# An antibody Fv against a Bacillota GDSL-like lipase/acylhydrolase

Our target was a GDSL-like lipase/acylhydrolase family protein from Bacillota: MMQLRTKTIVCFGDSNTWGYDAKTELRFDDQTRWTGLLATYLDSSYRVVEEGLSGRTSVCEDPLFEGLSGLSYLHPCLMSHSPLDLVIIMLGTNDTKARFGLTSYNIAQGIVRLAKKARGTVSGIGGRSPEVLVIAPPPIGEKYTKLQ

The starting Fv, with heavy chain (HC) and light chain (LC) each numbered sequentially, was: VH: DVQLQESGPSLVKPSQTLSLTCSVTGDSFTRRNWSWIRKFPGNRLEYMGYVDYKGNTGYNPSLKSRISITRDTSKNQYYLDLNSVTTEDTATYYCANRRGDYWGQGTLVTVSA VL: DIVLTQSPATLSVTPGNSVSLSCRASQSGGPFLHWYQQKSHESPRLLIKFIALLQSGIPSRFSGSGSGTDFTLSINSVETEDFGMYFCQQETAQGATFGGGTKLEIK

Structure prediction before any mutation:
Amino acid sequence: MMQLRTKTIVCFGDSNTWGYDAKTELRFDDQTRWTGLLATYLDSSYRVVEEGLSGRTSVCEDPLFEGLSGLSYLHPCLMSHSPLDLVIIMLGTNDTKARFGLTSYNIAQGIVRLAKKARGTVSGIGGRSPEVLVIAPPPIGEKYTKLQ
Amino acid sequence: DVQLQESGPSLVKPSQTLSLTCSVTGDSFTRRNWSWIRKFPGNRLEYMGYVDYKGNTGYNPSLKSRISITRDTSKNQYYLDLNSVTTEDTATYYCANRRGDYWGQGTLVTVSA
Amino acid sequence: DIVLTQSPATLSVTPGNSVSLSCRASQSGGPFLHWYQQKSHESPRLLIKFIALLQSGIPSRFSGSGSGTDFTLSINSVETEDFGMYFCQQETAQGATFGGGTKLEIK
Repeated sequence: MMQLRTKTIVCFGDSNTWGYDAKTELRFDDQTRWTGLLATYLDSSYRVVEEGLSGRTSVCEDPLFEGLSGLSYLHPCLMSHSPLDLVIIMLGTNDTKARFGLTSYNIAQGIVRLAKKARGTVSGIGGRSPEVLVIAPPPIGEKYTKLQ
Repeated sequence: DVQLQESGPSLVKPSQTLSLTCSVTGDSFTRRNWSWIRKFPGNRLEYMGYVDYKGNTGYNPSLKSRISITRDTSKNQYYLDLNSVTTEDTATYYCANRRGDYWGQGTLVTVSA
Repeated sequence: DIVLTQSPATLSVTPGNSVSLSCRASQSGGPFLHWYQQKSHESPRLLIKFIALLQSGIPSRFSGSGSGTDFTLSINSVETEDFGMYFCQQETAQGATFGGGTKLEIK
């Protein structure tokens, strides 16, 4: 039997990736949060790395809370978990906070910049870059988006 | 390279149990999740359920009272048992890995008296 | 339970033209939306995983997009080999669910 290589996927995101349950204020378990479902779906051929941080933005530094810029952390994150086969980015929810003053177009530009950085980070096998998949977050605070 | 082949009866009477076997070659059978899917006349697909690499199962809720999926890692085979069949269970049955990369050719099972 | 509604049920197209096939979920199931092709007398063929990730060996004229509950499979410059059934699939903890399918046929 040929030996199958275990592939590594980094899930880079915010509380939607960490699995925050607003109802209980606790973390969804492995059977509920999408990264846990992904790990079950992919079987033992894959290793899923969860990099969800509540409050993470795509590119903006948050002057009120240290360490939340996705752009600032992406490189050390990808290199620390190398070699990688895929990076899944799900961000944008926290970019909508009023203190950042961003339009939806500005947020999209930030996410594109982050994805380009991921594609340009040599964190794959044999000096290659991982594939990058960008996923839009679920709609959150639709009533609050009308106040922007 | 992974190959899957369904086997079992092509004709089953109503109220009986439909039993199918999927034989898997060319892979690390114990490391993967395995599924059963069926295609009805009229080209509708239905996901029936899976057995994972730890031996846990997940079943389509519409079938949960009638379905059992098991495996035998020593034979590299996994099985479908569907109890109390009716003519509405007439379909082409496929085995596949859960990720959907590898499929058997499918086997038509007709339920009729 | 997540229900996937595909539209249109049948899509007639002249080869060389581009098409988009719709899949709508009754609720969000996360990024686990996949697309399959099934031609007559063949097993289903996986085209796209995770909304937009094109699978190895699938022509680049296929692409996927969408978010939340609304998803699209696009075929740029349809070729004669592309005619057949197309299904979206949503993964769940109990397994998966399929949409009702869209038949792509020659106009």

All structures and binding effects here were computed, not measured, and could be mistaken.

## The LC CDR1 edge

We began with LC G29S, and predicted affinity matched the starting design's. Neither glycine nor serine held a steady contact with the target, so the new hydroxyl apparently had nothing to work with. The start remained our working design.

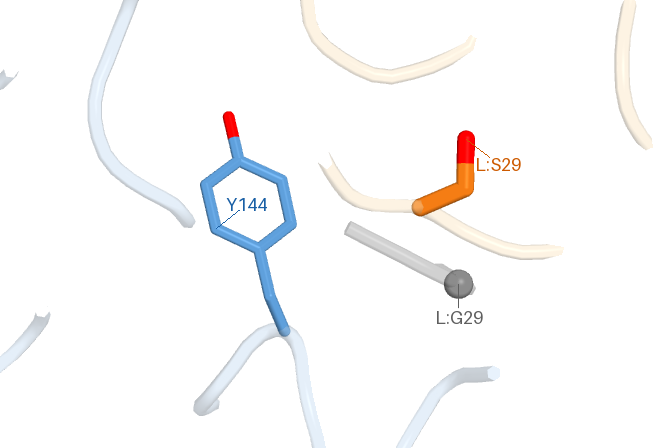
LC G29S near target Y144, with the old side chain gray, the new one orange and target residues blue, as in all close-ups. Each close-up shows one of several predicted models, with close polar atoms joined by dashes; the text counts only contacts that most of the models share.

## The heavy chain around target D43

What HC R99K with LC L53Y did, basically, was leave predicted binding as it was. Lysine kept arginine's salt bridge to target D43, lost target L42 and added a hydrogen bond to target Y46. The LC tyrosine packed against target L86, E131 and L133, where leucine had made little contact, but LC H34 lost hold of target Y41. Gains and losses may have cancelled, and we kept neither mutation.

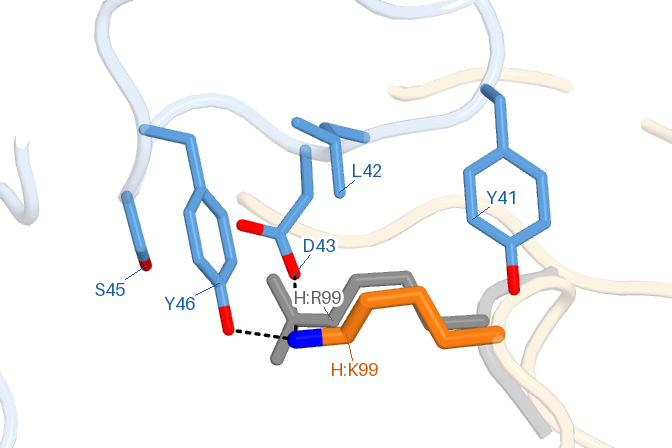
HC R99K beside target Y41, L42, D43 and Y46.

The HC R32L variant was compared next, and its predicted binding was better. This CDR1 arginine had only grazed target L4, D43 and S45, and leucine grazed the latter two. Next door, HC R31 traded a hydrogen bond to the backbone of target S44 for one to S45, while LC F32 picked up target L147. The direct contacts explained little; perhaps leucine settled the loop. It joined the working design.

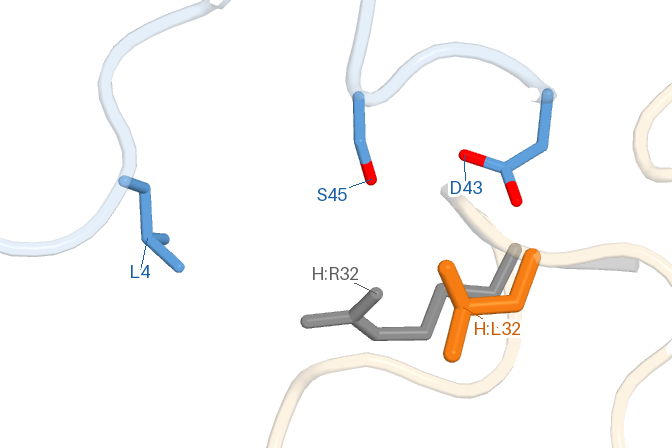
HC R32L near target L4, D43 and S45.

With HC R99L and LC A52S, predicted affinity rose above the working design's. Notice that leucine gave up the salt bridge to target D43 but still packed on target Y41, L42 and Y46. That suggested the position mainly needed nonpolar bulk. LC S52, like alanine, only brushed target L133, and LC K49 gained a hydrogen bond to target Y41. We could not divide the credit, and both mutations went forward.

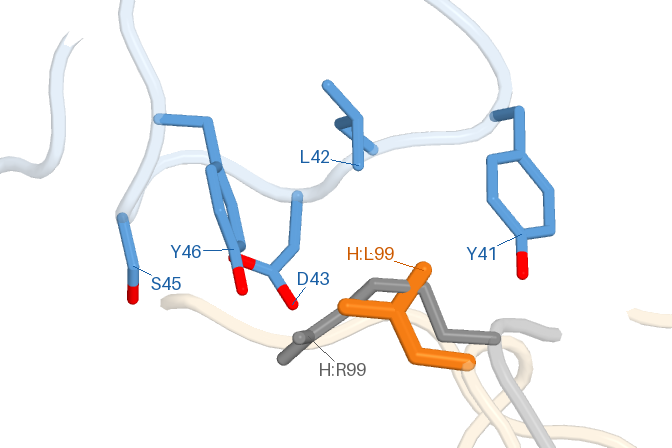
HC R99L among target Y41, L42, D43 and Y46.

HC D101E left modelled binding essentially where it was. Aspartate had made no steady contact, and the longer glutamate brought its negative charge close to target D43. Any repulsion seemed minor, but there was no reason to keep it.

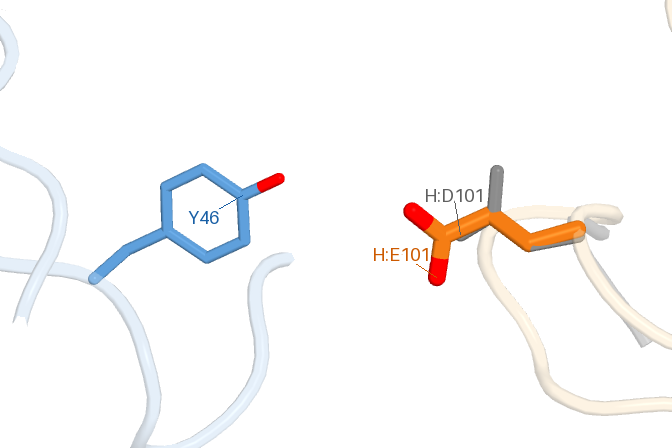
HC D101E near target Y46.

## LC CDR1 and the surface around target W34

LC G29S returned on the updated working design, and its predicted binding was again judged equivalent. Glycine and serine both just skimmed target L147, probably too lightly to matter. Glycine stayed.

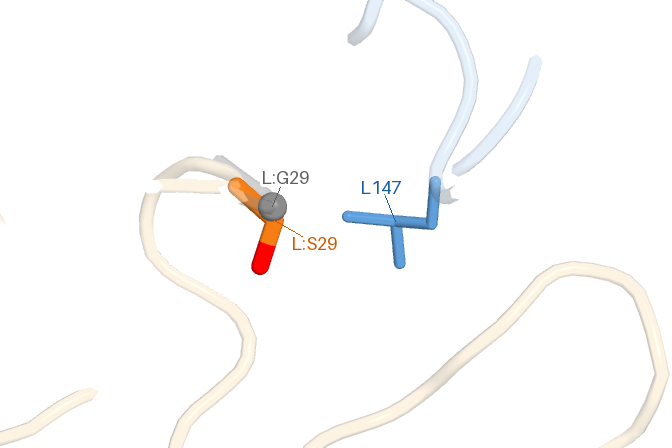
LC G29S beside target L147.

Then came LC G30I with LC P31I, and computed affinity was about level with the working design's. LC P31 had rested on target I135, and isoleucine reached target W34 and Y144 as well. But LC I30 lost glycine's faint touch on target Y144 and L147, and other LC packing on target L147 and Q148 disappeared. One side of the loop may have paid for the other, and we left both behind.

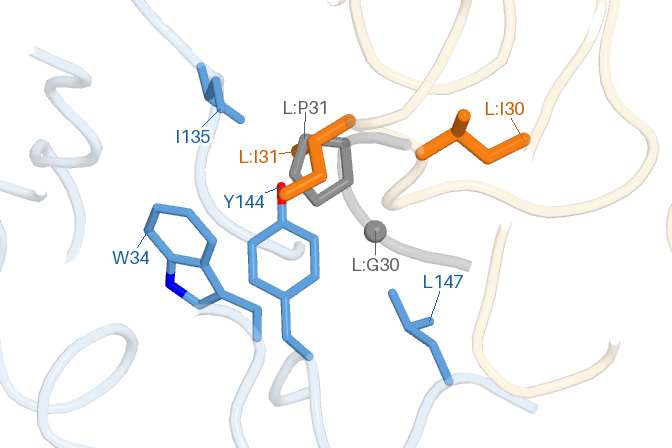
LC G30I and P31I near target W34, I135, Y144 and L147.

What LC P31D with LC H34Y did was reduce predicted binding. Aspartate still lay against target I135, a poor partner for a charge. Tyrosine lost the histidine's hydrogen bond to target Y41, and LC K49 and F50 lost their contacts with that residue too. Either mutation could have been responsible, and neither was kept.

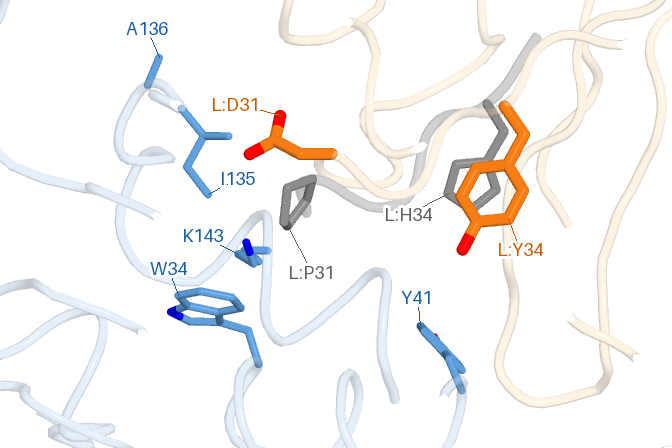
LC P31D and H34Y with target W34, Y41 and I135.

## HC N33 and the target backbone

We compared HC N33S plus LC Q94H with the working design, and predicted binding came out equivalent. Asparagine had hydrogen-bonded to the backbone of target Y41 and L42 and packed on D43; the shorter serine only brushed D43. Histidine lost glutamine's marginal contact with target Q148. Meanwhile HC R31 gained hydrogen bonds to target L4, T6 and S44, possibly compensating. The working design stood.

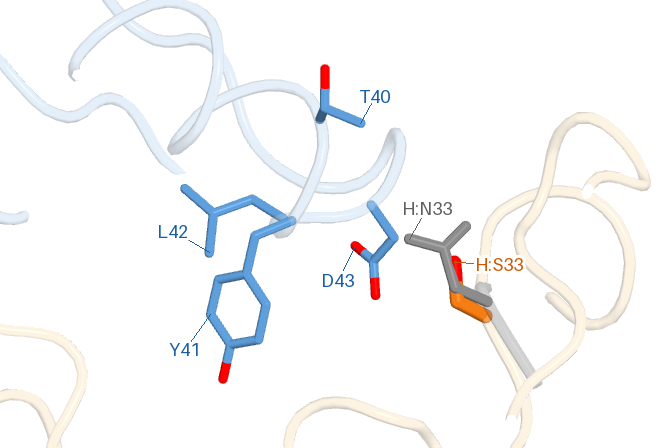
HC N33S beside target Y41, L42 and D43.

With HC N33S alone, predicted affinity again matched. The same backbone bonds vanished, and HC R31 again made new contacts, here with target L4 and S45. So those tidy-looking asparagine bonds appeared dispensable, though with nothing gained we retained HC N33.

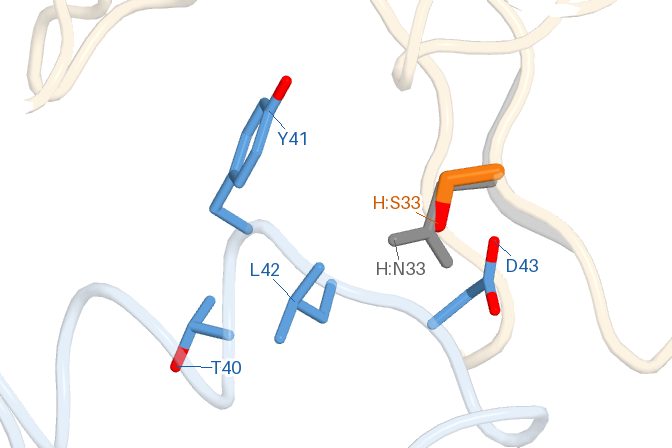
HC N33S on its own, near target T40 through D43.

## Around target Y41 and the neighboring strands

HC R98F with LC K49F cut predicted binding sharply. The CDR3 arginine had packed on target Y41, and the framework lysine had hydrogen-bonded to it. Phenylalanine can supply neither charge nor a hydrogen-bond donor, but the variant could not be placed reliably on the target, so we had no new contacts to read. We discarded the pair.

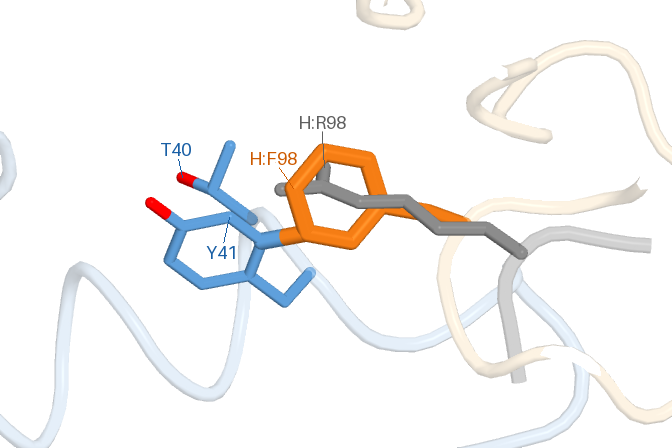
HC R98F near target T40 and Y41.

The variant carrying HC N33L and HC R98S was judged far worse in predicted binding. It replaced both the asparagine that bonded to the target backbone and the arginine against target Y41, and again no trustworthy binding mode emerged. HC R98 was becoming a suspect, although leucine at HC 33 might also have hurt. Neither went forward.

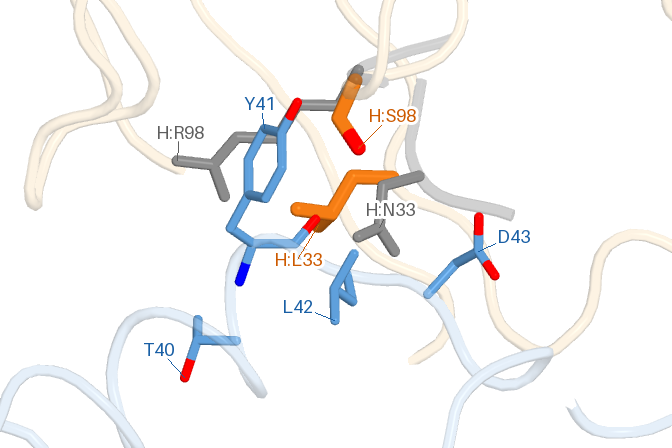
HC N33L and R98S, laid onto the earlier design's pose, with target T40 through D43.

With HC R98S and LC S52Y, predicted affinity decreased. This time we could see the contacts: the HC serine had no steady partner, and HC N33 and L99 also let go of target Y41. The LC tyrosine packed on target L133, which serine had only brushed, but the pair still fell short and was dropped. The arginine may have been supporting its neighbors' grip.

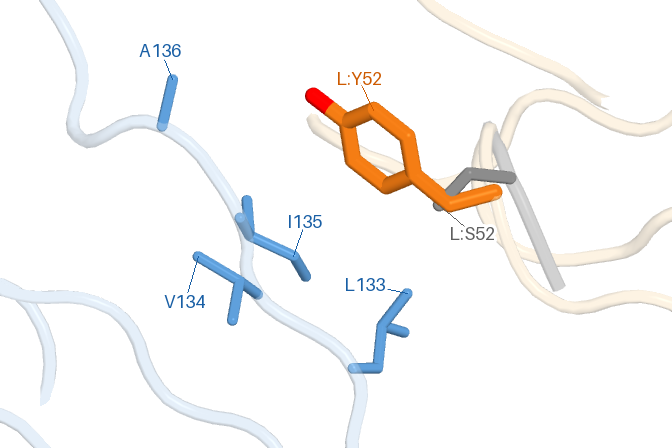
LC S52Y beside target L133 and I135.

LC L53M basically left expected binding unchanged. Methionine packed on target L86 just as leucine had, one nonpolar side chain standing in for another. A few LC contacts elsewhere slipped without evident cost, and leucine stayed.

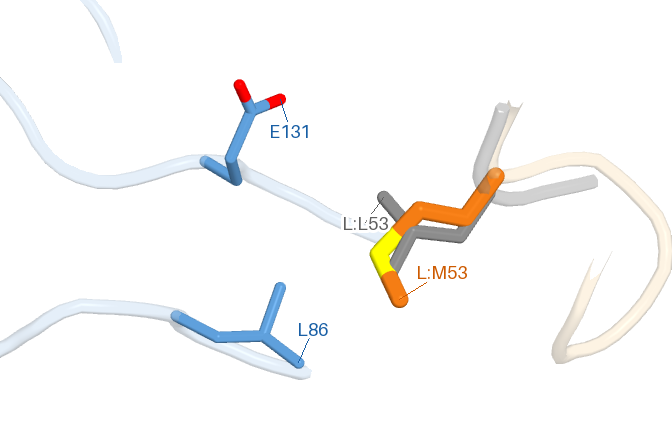
LC L53M near target L86 and E131.

HC R98Y was tested by itself, and its predicted binding was far worse. Where arginine had lain against target Y41, tyrosine left us without a dependable model of the complex. Here we could assign the damage to a single mutation. Since every variant replacing HC R98 had suffered, arginine's long, flexible, charged side chain seemed to supply something that rings and serine could not. We kept it.

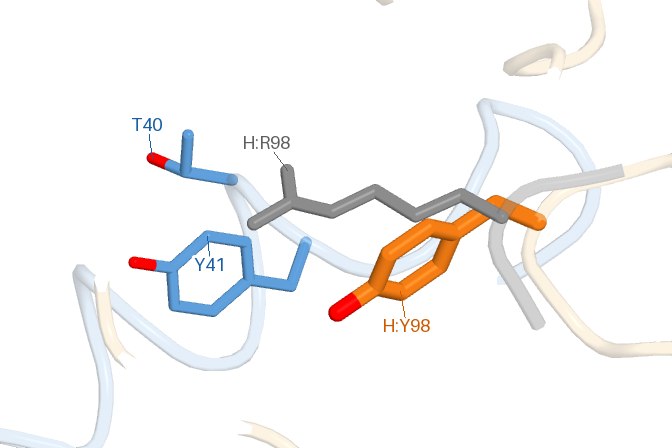
HC R98Y beside target T40 and Y41.

## LC 31, between target W34 and I135

With LC P31L, predicted affinity increased over the working design. Leucine kept proline's contact with target I135 and also reached W34, plausibly a good nonpolar fit. Across the interface, HC S28 and R31 gained contacts with target L4. Remember that isoleucine had reached target W34 too, without a net gain, so either side-chain shape mattered or the accompanying LC G30I had masked a benefit. We adopted the leucine.

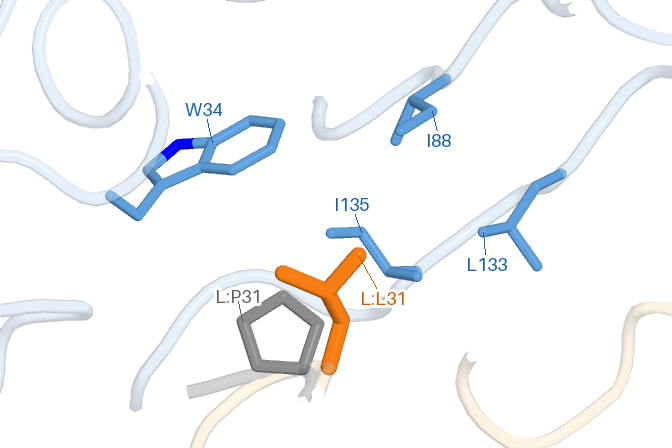
LC P31L among target W34, I88, L133 and I135.

## What the predictions favored

The best design carried HC R32L, HC R99L, LC P31L and LC A52S. It had a confidently modelled interface and was predicted to bind far better than the start.

Its sequence was: VH: DVQLQESGPSLVKPSQTLSLTCSVTGDSFTRLNWSWIRKFPGNRLEYMGYVDYKGNTGYNPSLKSRISITRDTSKNQYYLDLNSVTTEDTATYYCANRLGDYWGQGTLVTVSA VL: DIVLTQSPATLSVTPGNSVSLSCRASQSGGLFLHWYQQKSHESPRLLIKFISLLQSGIPSRFSGSGSGTDFTLSINSVETEDFGMYFCQQETAQGATFGGGTKLEIK

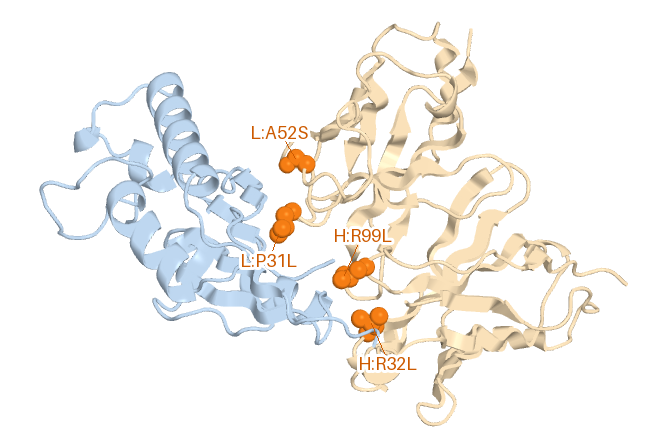
The final complex, target pale blue and binder pale orange, with side chains that differ from the start as orange spheres.

So what did this target want? The predictions favored a binder that surrounded target Y41, with HC R98, HC L99, LC F32 and LC F50 packing against it and LC H34, K49 and E91 providing hydrogen bonds. Arginine at HC 98 was the clearest requirement.

Around that center, they favored moderate nonpolar side chains: leucine at LC 31 against target W34 and I135, leucine at HC 32 beside target L4 and D43, and leucine at HC 99, adopted together with LC S52. HC R31 held the target's L4 and S44 backbone through hydrogen bonds. Neither the salt bridge to target D43 nor HC N33's backbone bonds appeared essential, and small changes at LC 29, LC 53 and HC 101 bought nothing.

Above all, the predictions argued against replacing HC R98. More tentatively, because these mutations came in pairs, they argued against a charge at LC 31 and against swapping the hydrogen-bond partners of target Y41 for bulkier aromatic rings.